# Side-chain swaps in a nanobody against YlqD

The surface this nanobody covers on YlqD, a protein from Eubacteriales, combines two helices with a neighboring strand, mixing hydrophobic patches, charged side chains and exposed backbone. All structures and outcomes here are predictions, and real binding may differ.

Target sequence: MLKITRPVLVKVRVTDGYKKNLAQELQESIARLELELRQLELQARKLEEMAKKNPGGVQAALVQLEQEKQKRLDKRLELLDNIKEIGRLPNGSEVLQGKVESIVDVQVGDDWRKLMSAEVVIKDGRVVEIRSPKPEVDHD

Starting nanobody: QVQLVESGGGLVQVGGSLRLSCVVSGSSFFFSTLGWYRQAPGKRREMVADIFPNDNTDYAGSVKGRFTISRDNAKKTSYLQMNNVKPEDTGVYYCRLILGDSYWGQGTQVTVSS

Computed backbone of the complex, before any changes:
């Protein structure tokens, strides 16, 4: 009997709870970006005041600051679009979230494709299904 | 309808670099796993790299440290940066999108020459 490692796909079953938690996480990220944007605006005002005394001395800093603002505005738009995509995702669908490794026994006669096809399905933080070898899991 | 369009393939010298792109339309890109697969003549299609929705990545051992997969959700594009390429990297590279079902691009040829 030989022990080997094998990949296990980690899938998440989409529920309203999953969508709500993910949307909340994205909204928190947007709030952080908005705070950073306010801080960049304060820095921009300070540099503009300094430019009144030395117009050429702060130009590079103003350009860099505008680039930093634009990066955050772009990211904010991306996160808002991602929230819209959450609303379109059907409940009951499965999202492949990652891979982990497991240890499995290999014996003469084993079906190699089944050994290497393992999946775990997670629903609302709990394992609800294990595929290959074929555990049976009740649906909620 | 889901469409995946690869680009960036071509001829590259041994030790050189090449960047592949895959633009995705008609699908929820944010929730999808994106992958790159390759097929050399006479061989089966093999996994090269995956990037999951949480931005974790997985690589085939033969490309680890040389290739980098990434994604740009705003452009709905997956990238494969190929550095320090070797002759065994020659093949047709396919973009894959996984969201329940799998979807495949038409492939882009990469040829590594000495």

Numbering is sequential along each chain, without an antibody scheme. Initially, the binder's CDR1 loop rests F30 and F31 against the target's helices, while CDR2 lies along target strand residues L96 to K99. The starting design is our first running best, and each mutant is made from and compared with the running best.

## F to N at position 52

Swapping F to N at position 52 is a large predicted setback for binding. In CDR2, F52 lies across target L96, Q97, G98 and K99, whereas the mutant cannot be placed reliably. A small amide probably covers this strand poorly.

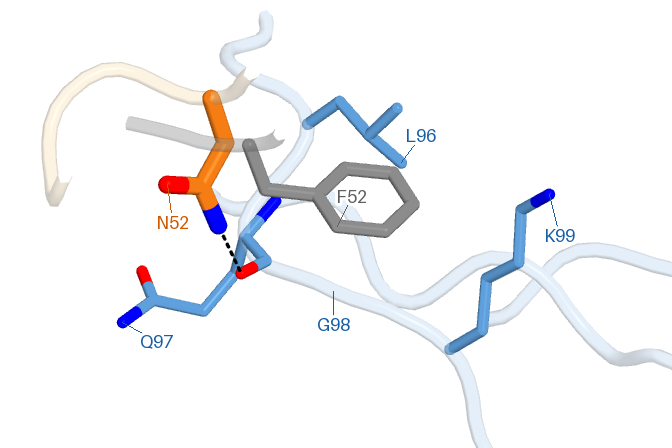
F to N at position 52 near target L96 to K99, with the old side chain gray, the new orange and target residues blue. These views use one predicted model apiece and draw its polar contacts as dashes; the description keeps to bonds found in a majority of the models.

## L to R at position 99

The mutant with L to R at position 99 should bind less tightly than the running best. The CDR3 leucine only grazes target L89, E94 and V95, yet arginine leaves the binder's placement uncertain. Such light contacts hardly explain the loss.

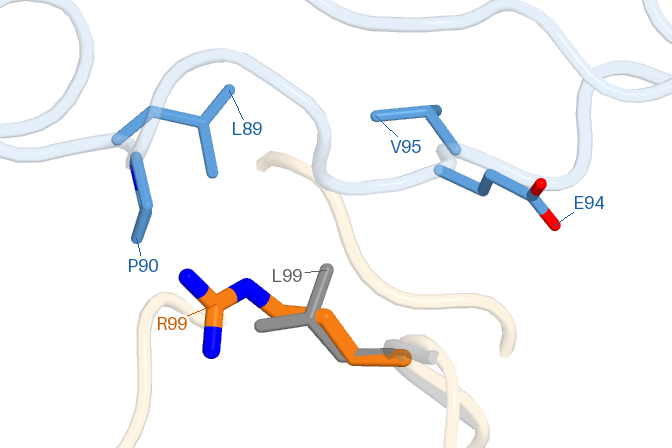
L to R at position 99 near target L89, E94 and V95.

## N to R at position 54

Changing N to R at position 54 strengthens predicted binding. In CDR2, N54 hydrogen-bonds to target Q97's backbone. The longer, positive arginine instead forms a salt bridge with target E25, while binder N56 takes over the backbone bond. This mutant becomes the running best.

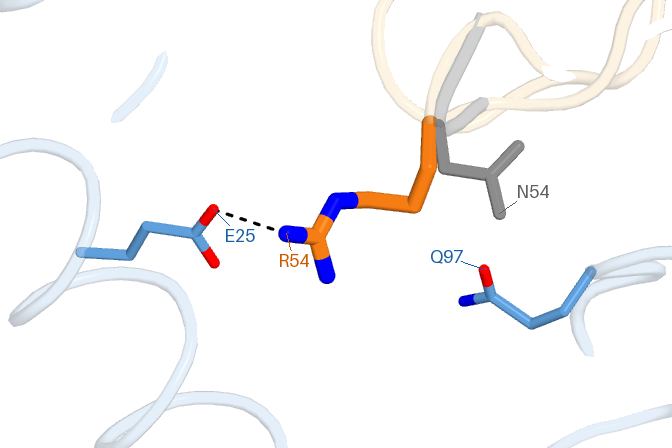
N to R at position 54 near target E25 and Q97.

## F to Y at position 52, G to D at position 100

Predicted binding is about unchanged with F to Y at position 52 and G to D at position 100. Tyrosine keeps an aromatic ring against target L96 to G98, and CDR3 position 100 still only skims the target near E94. Neither swap is kept.

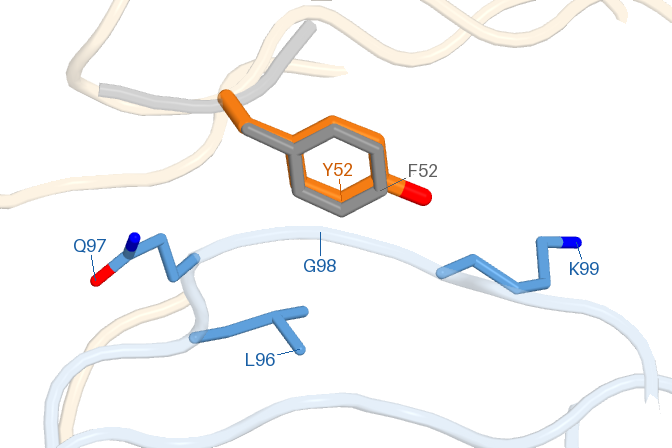
F to Y at position 52 near target L96 to K99.

## N to I at position 56

Introduced into CDR2, N to I at position 56 is a predicted setback. Isoleucine's side chain cannot reproduce asparagine's hydrogen bond to target Q97's backbone and merely brushes that residue, which likely explains the loss.

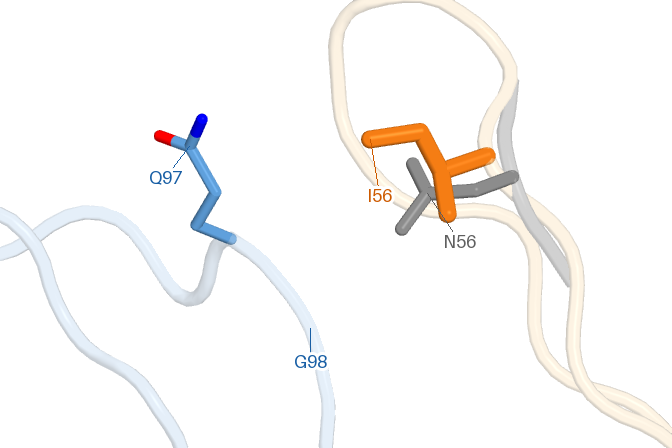
N to I at position 56 near target Q97 and G98.

## F to H at position 52, I to W at position 98

With F to H at position 52 and I to W at position 98, the mutant should bind less tightly. Histidine still covers the strand, and the bulkier CDR3 tryptophan touches target K11 as well as L96. However, binder T33 loses its hydrogen bond to L96's backbone, binder D58 loses its salt bridge to target K99, and binder D72 approaches the like-charged target E78. Either swap could be responsible.

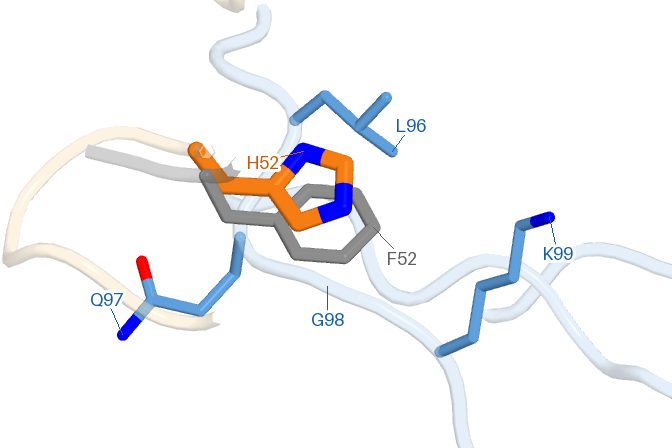
F to H at position 52 near target L96 to K99.

## F to Y at position 52, R to L at position 54

Combining F to Y at position 52 with R to L at position 54 greatly weakens predicted binding, and no dependable complex emerges. Tyrosine was tolerated in an earlier pair, so suspicion falls on leucine, which cannot form a salt bridge with target E25.

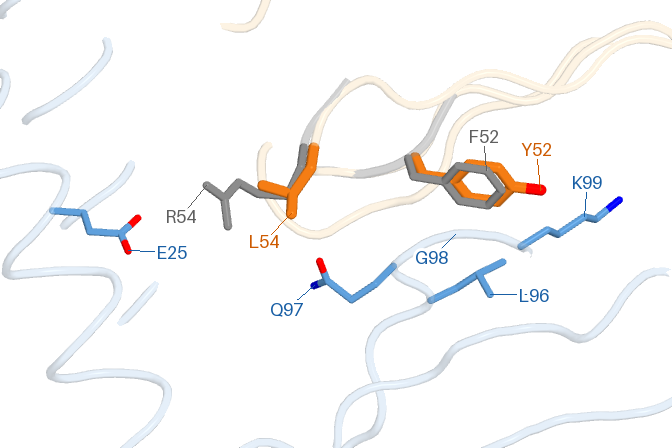
F to Y at position 52 and R to L at position 54 near target E25 and L96 to K99.

## F to H at position 30

Binding is predicted to stay about the same with F to H at position 30. The smaller ring keeps target N82 but loses L26, and its backbone bonds to target E85. Binder S28 and N56 lose hydrogen bonds, perhaps offset by new links from binder K76 to target D81 and binder G100 to target E94. The running best retains F30.

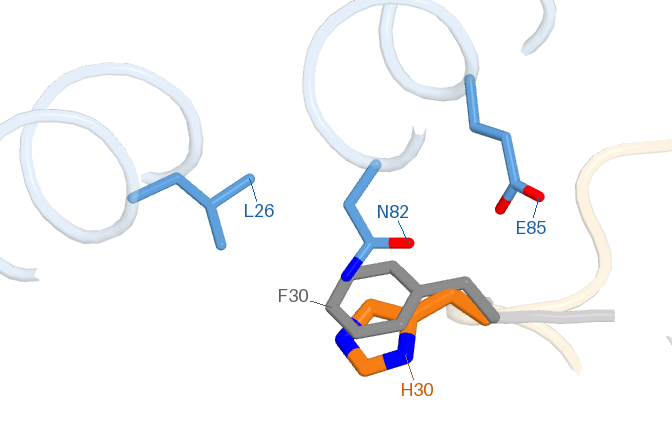
F to H at position 30 near target L26, N82 and E85.

## F to M at position 52, R to I at position 54

Together, F to M at position 52 and R to I at position 54 are a large predicted setback, leaving the binding position unresolved. The pair removes both the ring over the strand and the charge facing target E25, so their effects cannot be separated.

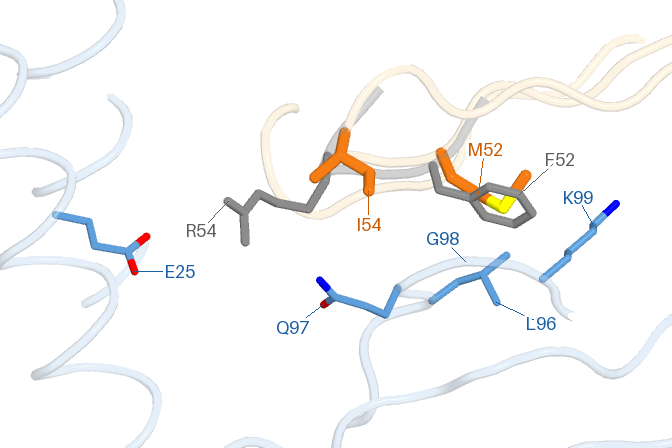
F to M at position 52 and R to I at position 54 near target E25 and L96 to K99.

## F to K at position 29, F to Q at position 52

The mutant carrying F to K at position 29 and F to Q at position 52 should bind far less tightly. It has no reliable placement. In CDR1, F29 only grazes target E85, making the lost ring at 52 the likelier cause, though lysine may contribute.

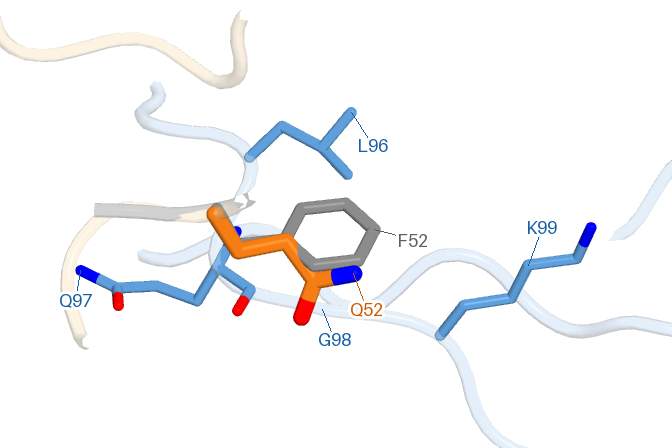
F to Q at position 52, overlaid on the earlier design's pose, near target L96 to K99.

## S to D at position 27, F to V at position 31

Pairing S to D at position 27 with F to V at position 31 strengthens predicted binding. Serine makes no steady contact, whereas aspartate forms a salt bridge with target R88, despite the nearby negative target E85. Phenylalanine touches target L22, E85, I86 and L89, but the smaller valine keeps only L89, and binder S28 and N56 lose hydrogen bonds. The salt bridge may outweigh these losses, although neither swap is tested alone. Both enter the running best.

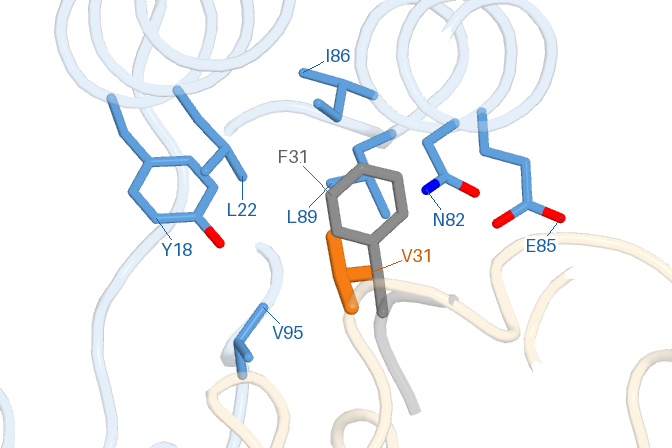
F to V at position 31 near target L22, E85, I86 and L89.

## P to L at position 53

Predicted binding improves with P to L at position 53. The CDR2 proline touches target Q97, while leucine reaches hydrophobic target L22, perhaps using room vacated by binder F31. Binder D27 and V31 also gain backbone hydrogen bonds to target R88 and E85, respectively, and D27's unfavorable approach to E85 disappears. This mutant becomes the running best.

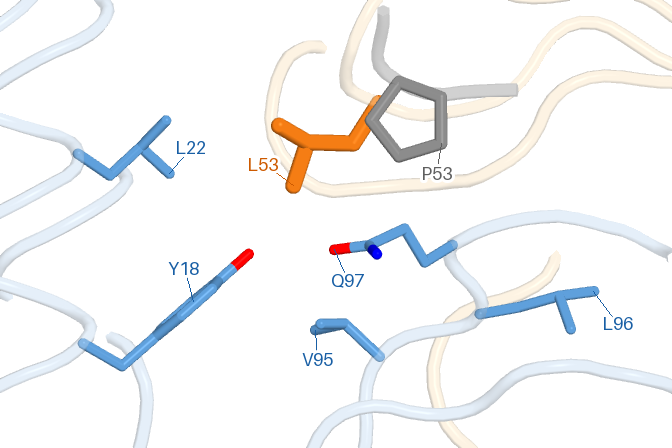
P to L at position 53 near target L22 and Q97.

## R to D at position 54

Swapping R to D at position 54 is a large predicted setback, with no trustworthy placement of the binder. Reversing the charge plausibly turns attraction to target E25 into repulsion.

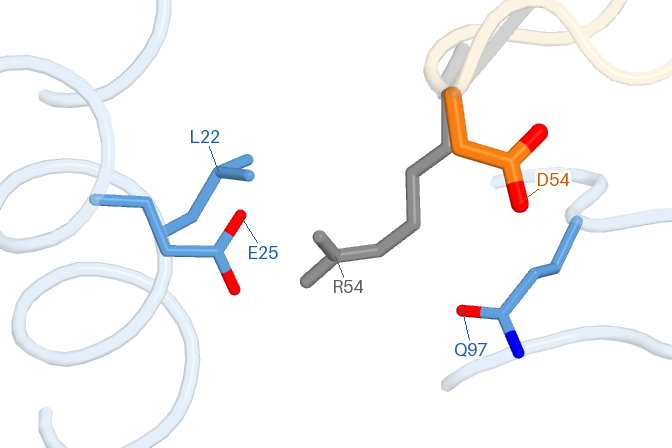
R to D at position 54, overlaid on the earlier design's pose, near target E25.

## F to T at position 52

The mutant with F to T at position 52 should bind far less tightly. No convincing complex forms, probably because short, branched threonine cannot span target L96 to G98 as the ring does.

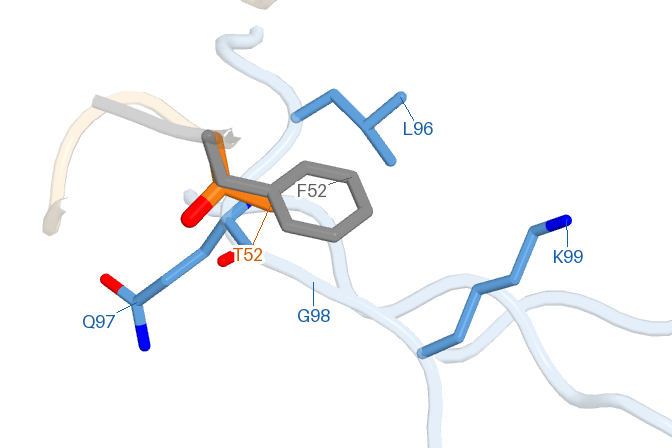
F to T at position 52, overlaid on the earlier design's pose, near target L96 to K99.

## R to F at position 54

Changing R to F at position 54 weakens predicted binding. Phenylalanine settles against target L22, but the salt bridge to target E25 goes, as does binder N56's bond to target Q97. The new hydrophobic contact apparently compensates only partly.

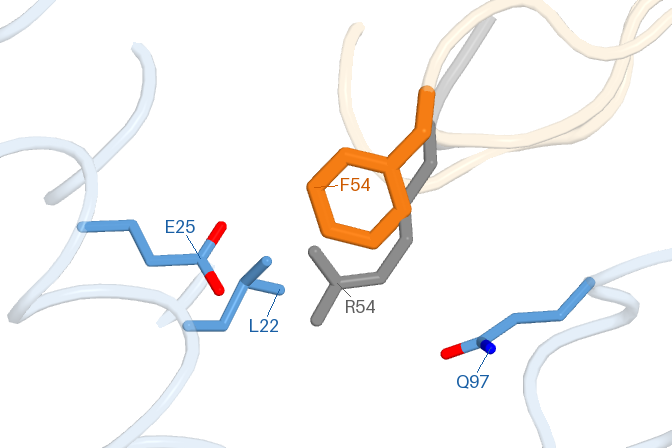
R to F at position 54 near target L22 and E25.

## F to L at position 30

Predicted binding is greatly impaired by F to L at position 30. Phenylalanine nestles against target L26, N82 and I86, while the leucine mutant cannot be positioned with confidence. Since histidine was tolerated in an earlier design, a flat ring may matter more here than hydrophobicity.

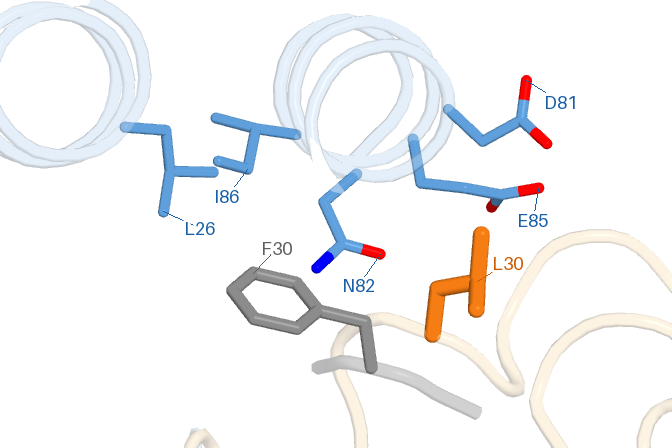
F to L at position 30 near target L26, N82 and I86.

## L to P at position 53, G to R at position 100

Introduced together, L to P at position 53 and G to R at position 100 are a large predicted setback. Proline trades target L22 for Q97, and binder D27 and V31 lose their backbone bonds, reversing the earlier gains. Arginine contacts target S93, where glycine only skimmed E94, and may share responsibility.

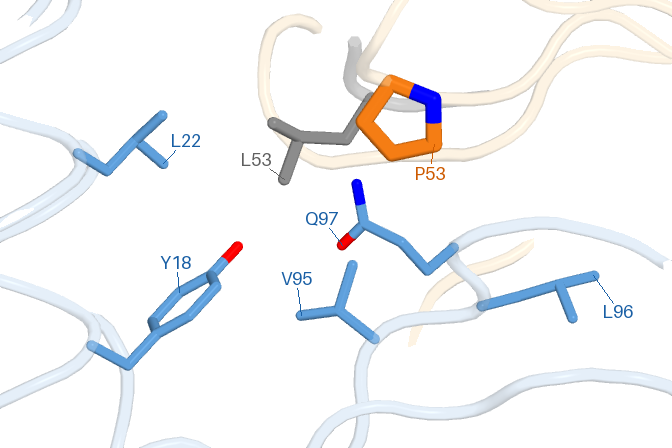
L to P at position 53 near target L22 and Q97.

## F to L at position 52

With F to L at position 52, the mutant should bind far less tightly. Leucine still touches target L96 to G98, but binder D27, V31 and T33 lose hydrogen bonds. The ring may help seat the whole binder, including CDR1.

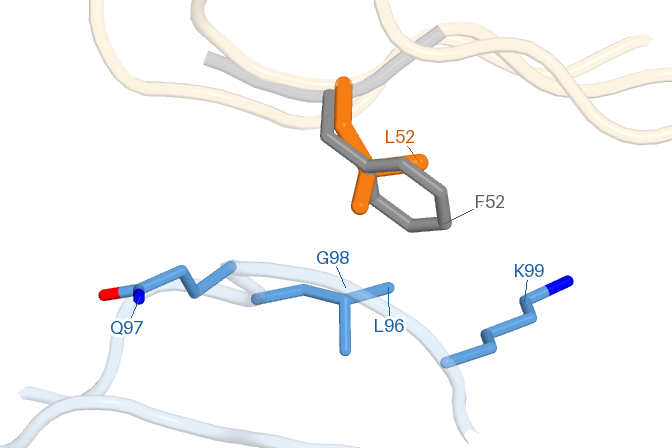
F to L at position 52 near target L96 to K99.

## What this target wants from a binder

The best design carries D27, V31, L53 and R54. Its modelled interface is confident, and it is predicted to bind far better than the start.

Final nanobody: QVQLVESGGGLVQVGGSLRLSCVVSGDSFFVSTLGWYRQAPGKRREMVADIFLRDNTDYAGSVKGRFTISRDNAKKTSYLQMNNVKPEDTGVYYCRLILGDSYWGQGTQVTVSS

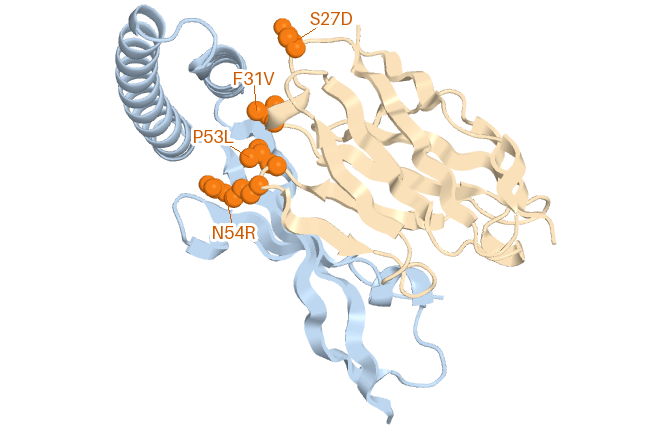
The final complex, with the target pale blue, the binder pale orange and side chains that differ from the start as orange spheres.

Along the target's strand, the predictions favor an aromatic ring at binder position 52, phenylalanine or possibly tyrosine, and a hydrogen-bonding side chain at 56 facing Q97's backbone. Binder T33 and D58 add polar links to target L96 and K99.

On the helices, they favor a ring at binder position 30, leucine at 53 against target L22, and positive arginine at 54 opposite target E25. Aspartate at 27, facing target R88, is favored as a pair with the compact valine at 31. Target E85 engages the CDR1 backbone and framework K76.

The predictions argue against non-aromatic side chains at binder position 52, leucine at 30, negative or hydrophobic replacements at 54, isoleucine at 56 and arginine at 99.